The target was the TrbG/VirB9 family P-type conjugative transfer protein from Xylella fastidiosa.

Target sequence: DYVVSGSARWKPVRVYNDGRKTIIEMPSKMQQSEAPALLVVHKDASLFKDDETQMVNYRVQDARYIVDTIFDKAILVSGVGSSQQKVTITRGN

Starting nanobody, numbered sequentially along its chain: EVQLVESGGGLVQPGGSLRLSCAASGYTSSINVMGWYRQAPGKGREFVAAIWSTGVIVYADSVKGRFTISRDNSKNTVYLQMNSLRAEDTAVYYCAATLIDRPGGPYWGQGTQVTVSS

Backbone model:
Amino acid sequence: DYVVSGSARWKPVRVYNDGRKTIIEMPSKMQQSEAPALLVVHKDASLFKDDETQMVNYRVQDARYIVDTIFDKAILVSGVGSSQQKVTITRGN
Amino acid sequence: EVQLVESGGGLVQPGGSLRLSCAASGYTSSINVMGWYRQAPGKGREFVAAIWSTGVIVYADSVKGRFTISRDNSKNTVYLQMNSLRAEDTAVYYCAATLIDRPGGPYWGQGTQVTVSS
């Protein structure tokens, strides 16, 4: 169960995992110029540490981002400077 | 498959500047993102900045406005211009990279020491 927040036109239409990998399905009409970058945010179970942002391996096939890990939170970022758009993916239960 | 070599670290006074470089070699045609992490003694490795092959740039909040990341694709090299340095920036700085459409990595360099002496 994933919640996708943000207003970008390229916002993912579906997010799910298979127990090993996470699949992020993008709108089929998303243009290459809109394709966002992915960062994973790990939530530390320790009360004494902040969340960590990490670069992770992923690949893109047919408007799907295939991420080689299961994450609690990820950020998709497109554009540069003040025109950057962000979408956040958060895993529920 | 990809080797990363950092350079440009050193000793600098507070308020000073340094420019770090990270050159990639080996199987470099597929590099998706290059970036920088840092690790102070006794602390965990902390994200600093990253630049994707698409031109997207992300900075950690603690360095925004002071650090600038850039990339020279013809040399497979990423740079980190560090201005207005503070004692809290003292750390070993590591270059990291991931590949497009391929598992493996992230790849890490050996690190370069940055010391901001008060």

All structures and binding effects described here, however plausible, were computed and not measured.

## Mutant 1: W52K

W52K, in the binder's CDR2, lowered the predicted affinity. It exchanged a broad aromatic ring for a flexible, charged chain. Neither the starting design nor the mutant could be placed reliably on the target, so no particular contact explained the drop. Trp52 was kept.

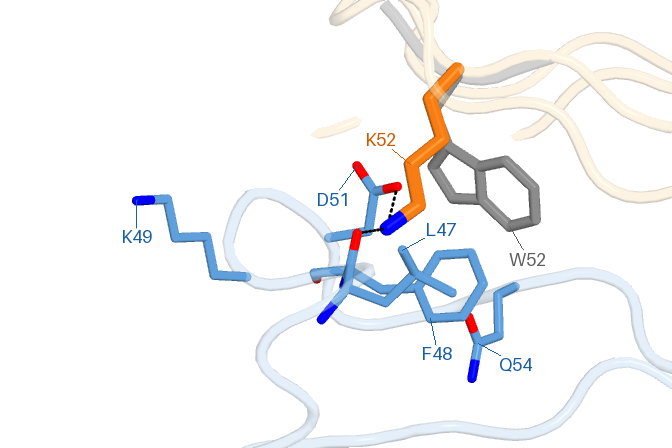
W52K near target Leu47, Phe48 and Lys49, with the old binder laid onto the new pose; old side chains are gray, new ones orange and target residues blue. In every panel, a dashed line is a polar contact in that particular model; a bond that most other predictions lack is treated as absent in the text.

## Mutant 2: D101Y

With D101Y in CDR3, predicted affinity was essentially unchanged. Trading a negative charge for an aromatic ring still left the binding position uncertain, and the starting sequence remained the best design so far.

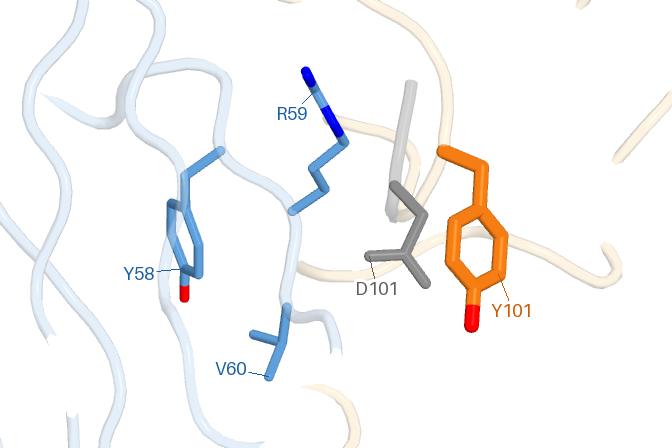
D101Y with target Tyr58, Arg59 and Val60.

## Mutant 3: V56I/G104H

The pair V56I/G104H, in CDR2 and CDR3, made the nanobody more likely to bind, by the model. A well-defined complex now emerged. Binder Ile56 lay against target Pro36, Ala37 and Val77, a nonpolar patch suited to its hydrocarbon side chain, while His104 formed a backbone hydrogen bond with target Asn57. This comparison could not divide the credit between them, and both were carried forward.

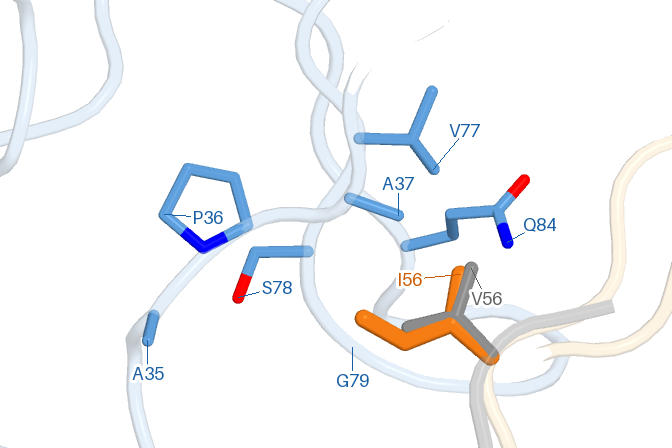
V56I with target Pro36, Ala37 and Val77.

## Mutant 4: V33G

Predicted affinity rose sharply with V33G in CDR1. Binder Val33 had rested on target Met55, which glycine only grazed, and the gains appeared elsewhere. In the binder's framework, Tyr37 now met target Phe48, and Arg45 lay against target Leu47, their backbones sharing a hydrogen bond. Two contacts disappeared: binder Phe47 with target Thr53, and binder Val58 with target Leu39.

Removing the side chain probably let the nanobody settle differently and bring its framework against the target loop. Gly33 joined the best design so far.

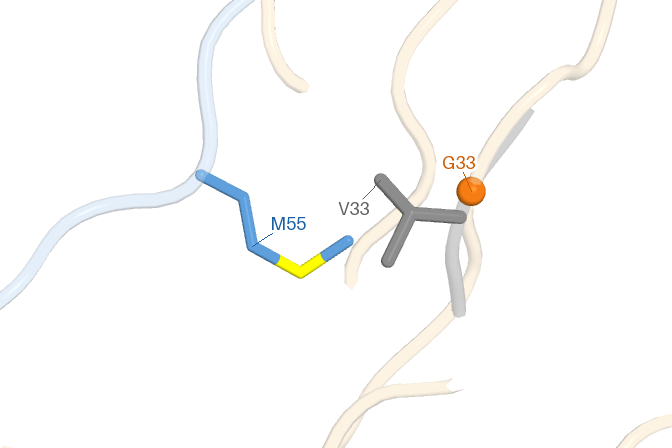
V33G with target Met55.

## Mutant 5: M34I

M34I, in CDR1, left the binder about as likely to bind, by the model. Both residues only brushed target Met55. Position 34 usually points into a nanobody's core, where either hydrophobic side chain could plausibly serve. Met34 was retained.

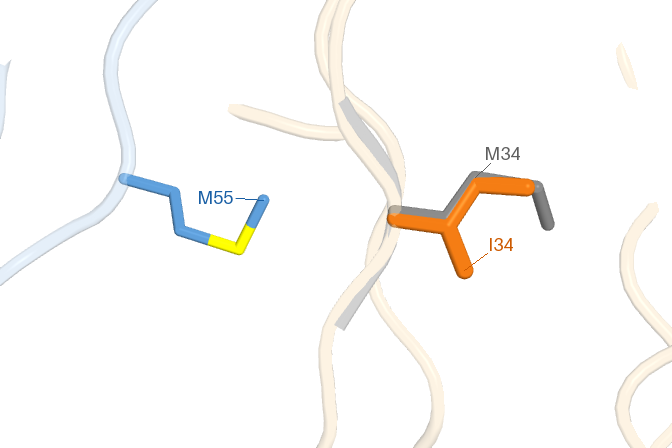
M34I with target Met55.

## Mutant 6: H104G

Reverting CDR3 with H104G made no appreciable difference to predicted affinity. The backbone hydrogen bond to target Asn57 faded to a marginal contact, so that bond seemed dispensable here. This pointed to Ile56 as the more useful half of mutant 3, although Gly33 had been added since. His104 stayed in the design.

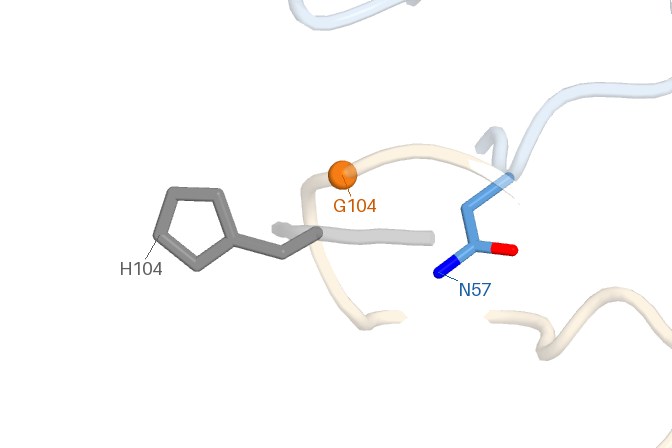
H104G with target Asn57.

## Mutant 7: I56Y

The CDR2 replacement I56Y left the nanobody far less likely to bind, by the model. Tyrosine kept the contact with target Val77 but left Pro36 and Ala37 for Leu39 and Lys86. Binder Tyr37 lost both its packing on target Phe48 and its hydrogen bond to the target's Thr53 backbone, and binder Arg45 lost its backbone bond to target Leu47.

New contacts, from binder Asn32 to target Tyr58 and binder Phe47 to target Thr53, did not compensate. The ring was probably too large for isoleucine's site and displaced the whole binder. Ile56 was kept.

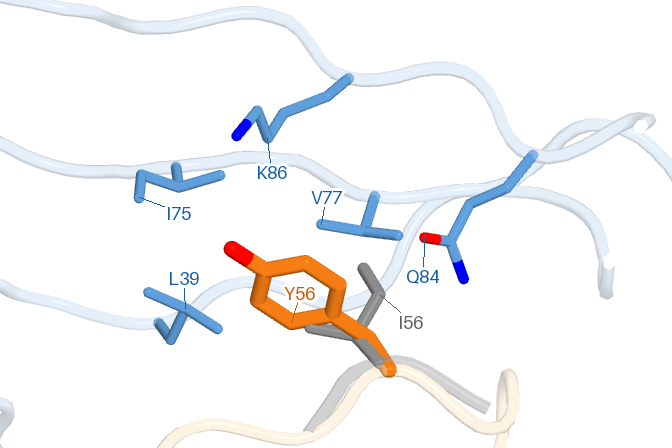
I56Y near target Leu39, Val77 and Lys86, with the old binder laid onto the new pose.

## Mutant 8: G35R

G35R, in CDR1, brought a large fall in predicted affinity. Binder Gly35 had made slight contact with target Met55, and with arginine the model found no dependable arrangement. A long, charged side chain presumably had no room beside that nonpolar residue, so glycine remained.

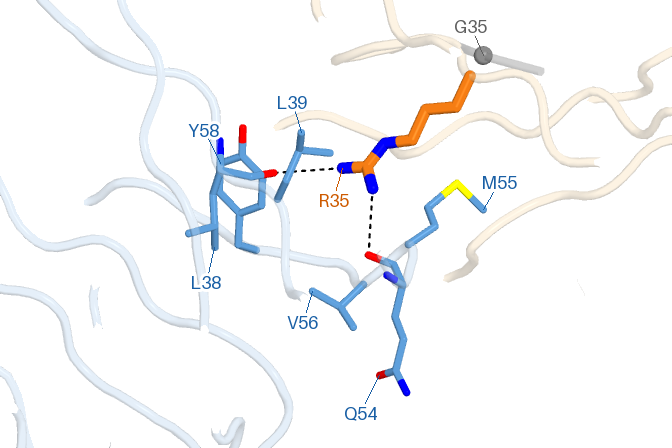
G35R with target Gln54, Met55 and Val56.

## Mutant 9: N32F

Predicted affinity was much lower with N32F in CDR1. Phenylalanine packed against target Tyr58, which asparagine had hardly reached. However, binder Tyr37 and Arg45 let go of target Phe48 and Leu47, while the two contacts shed in mutant 4 returned.

An attractive aromatic pairing had apparently drawn the nanobody back toward its earlier seating, at the framework's expense. The replacement was dropped.

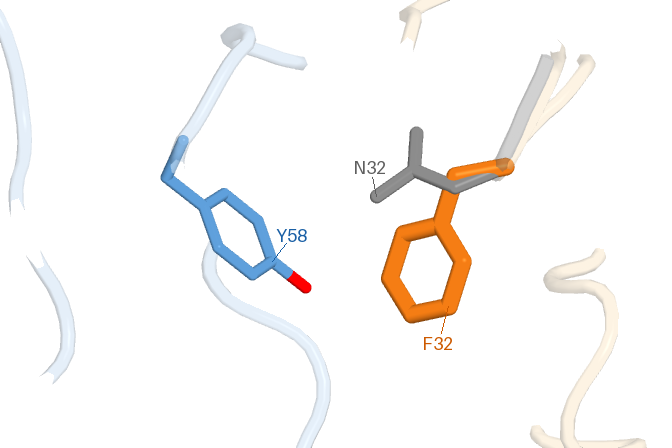
N32F with target Tyr58.

## Mutant 10: I100S

By the model, I100S in CDR3 made binding more likely. Serine, like isoleucine, sat at the fringe of target Tyr58 and Arg59, but binder Pro103 gained a contact with target Asp68. A small polar residue may have suited this lightly buried position and let the loop adjust, though the local contacts did not establish that. This mutant became the best design so far.

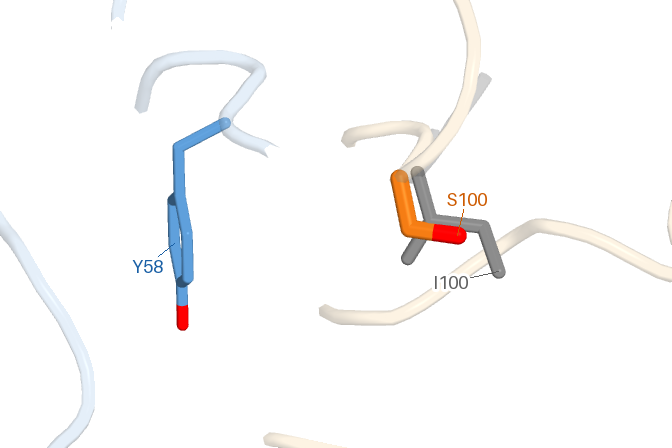
I100S with target Tyr58.

## Mutant 11: T98W/P103Y

Two CDR3 replacements, T98W/P103Y, made the nanobody much less likely to bind, by the model. Binder Thr98 had fitted against target Met55, Val56 and Asn57, and Pro103 against target Asp68. With both enlarged, no reliable complex was found. Tryptophan may have crowded the interface, or losing proline may have loosened the loop. Neither was tested alone, and neither was kept.

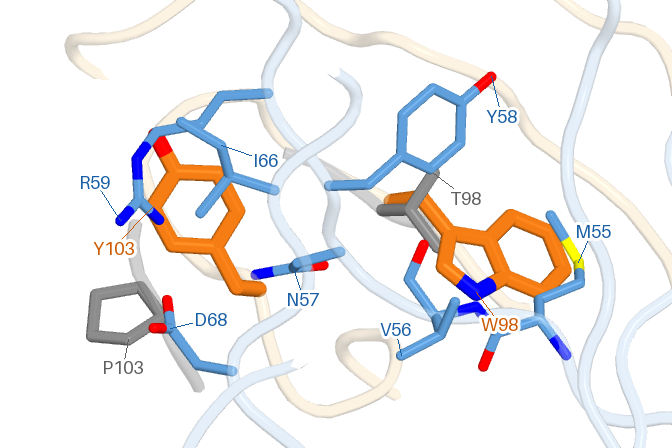
T98W/P103Y near target Met55, Val56, Asn57 and Asp68, with the mutant laid onto the earlier design's pose.

## Mutant 12: G35Y/I56V

For G35Y/I56V, in CDR1 and CDR2, predicted affinity dropped steeply. The shorter valine held target Ala37 and Val77 but no longer reached Pro36. The pose moved, and binder Tyr35, Pro106 and Trp108 all gathered on target Met55.

Meanwhile, binder Tyr37 lost its hydrogen bonds to the backbone of target Thr53 and Met55, and binder Arg45 lost its bond to target Leu47. Extra packing apparently could not replace these bonds. The pair was discarded, with each one's share of the loss unresolved.

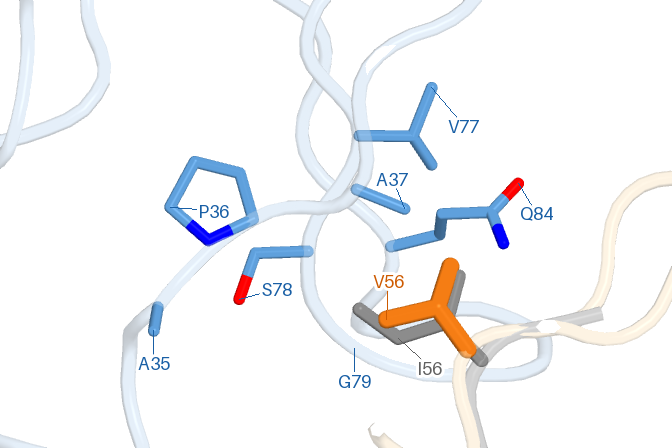
I56V with target Pro36, Ala37 and Val77.

## Mutant 13: G35L/L99V

Binding became far less likely, by the model, with G35L/L99V in CDR1 and CDR3. Binder Leu99 had made a backbone hydrogen bond with target Asn57, but the mutant had no trustworthy pose. Leucine may have crowded target Met55, as suspected for arginine at position 35, or the branched valine may have disturbed the CDR3 backbone. Both were set aside.

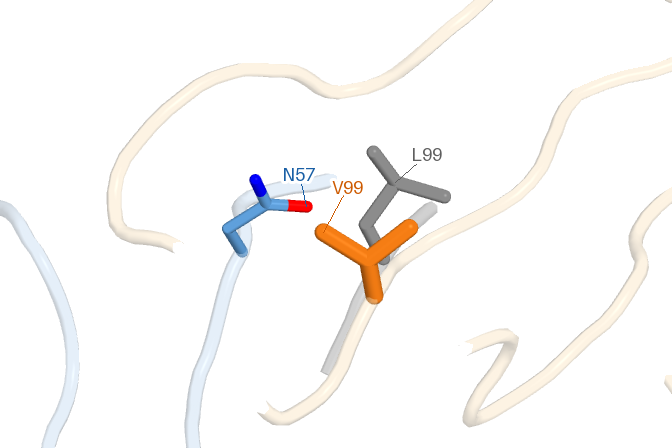
L99V with target Asn57.

## Mutant 14: G35P/T98I

G35P/T98I, again in CDR1 and CDR3, greatly reduced predicted affinity. Both original residues had bordered target Met55, and the mutant could not be positioned with confidence. Proline removes a backbone hydrogen-bond donor, while isoleucine is bulkier than threonine and lacks its hydroxyl. Either could have spoiled a close fit, and Gly35 and Thr98 stayed.

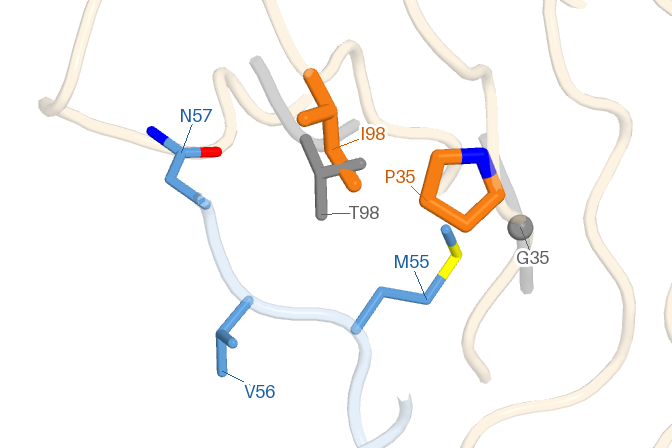
G35P/T98I with target Met55, Val56 and Asn57.

## Mutant 15: P106F

With P106F in CDR3, the model rated the nanobody much less likely to bind. Proline had only skimmed target Met55 and Asn57, whereas phenylalanine pressed on Met55. Binder Phe47, Ile56 and Val58 picked up target Thr53, Ser78 and Leu39, respectively. Yet binder Tyr37 lost target Phe48 and its bond to Thr53, and binder Arg45 lost its bond to target Leu47. Added bulk again seemed to unseat the framework, and Pro106 was retained.

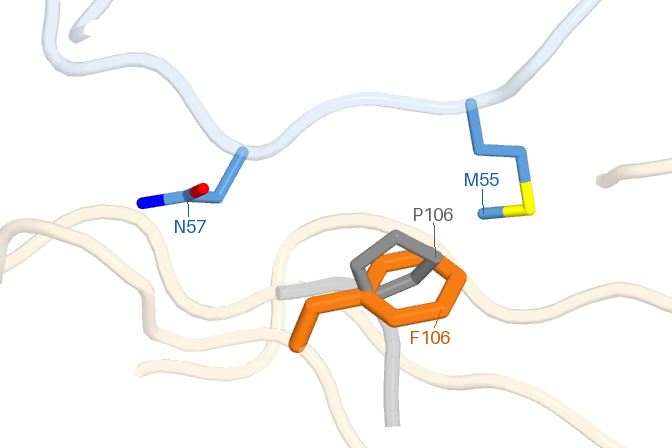
P106F with target Met55 and Asn57.

## Mutant 16: N32G/R102G

Predicted affinity was lower for N32G/R102G, in CDR1 and CDR3. Position 32 lost its faint contact with target Tyr58, and the backbone hydrogen bond from position 102 to target Asn57 disappeared. Binder Phe47 and Val58 regained target Thr53 and Leu39, as in the earlier seating. The missing bond or greater loop flexibility could have been responsible, and the pair was not adopted.

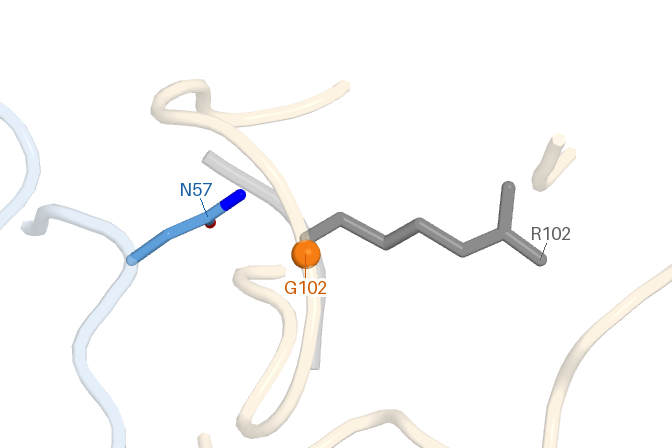
R102G with target Asn57.

## The resulting design

The best design overall was mutant 10, carrying V33G/V56I/I100S/G104H. Its predicted affinity was far higher than that of the start, and its modelled interface was well defined.

Final sequence: EVQLVESGGGLVQPGGSLRLSCAASGYTSSINGMGWYRQAPGKGREFVAAIWSTGIIVYADSVKGRFTISRDNSKNTVYLQMNSLRAEDTAVYYCAATLSDRPHGPYWGQGTQVTVSS

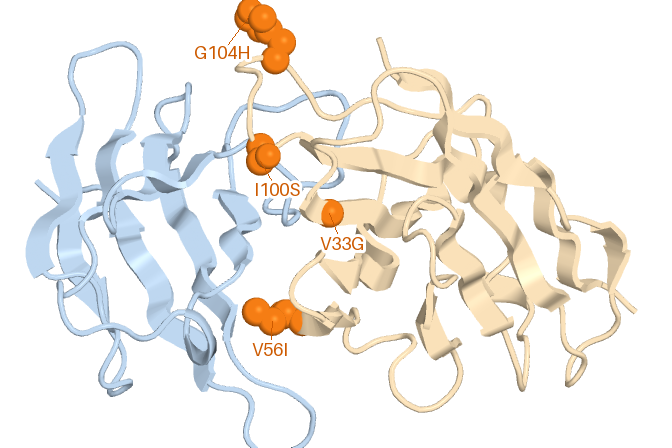
The final complex, with the target pale blue, the binder pale orange and side chains that differ from the start as orange spheres.

## What the target asked of a binder

The predictions favored a binder that held the target's Leu47–Met55 loop with its framework. Aromatic Tyr37 and Trp108 of the binder packed on target Phe48, and Tyr37 also hydrogen-bonded to the backbone of target Thr53 and Met55. Binder Arg45 paired backbones with target Leu47 and Lys49, acidic Glu46 formed a salt bridge with that lysine, and binder Phe47 engaged target Glu52. These framework positions were never varied, but losing the Tyr37 and Arg45 contacts repeatedly accompanied large predicted losses.

In CDR2, the model favored nonpolar side chains: Trp52 on target Ala37 and Leu39, Val58 on target Val77, and medium-sized Ile56 on target Pro36, Ala37 and Val77. In CDR3, it favored compact Thr98 and Pro103, small polar Ser100, and backbone hydrogen bonds from Leu99 and Arg102 to target Asn57.

Around target Met55, the predictions favored leaving room, with glycine at binder positions 33 and 35. They argued against aromatic rings at binder positions 32, 56 and 106, where new local packing came at the cost of the framework's hold.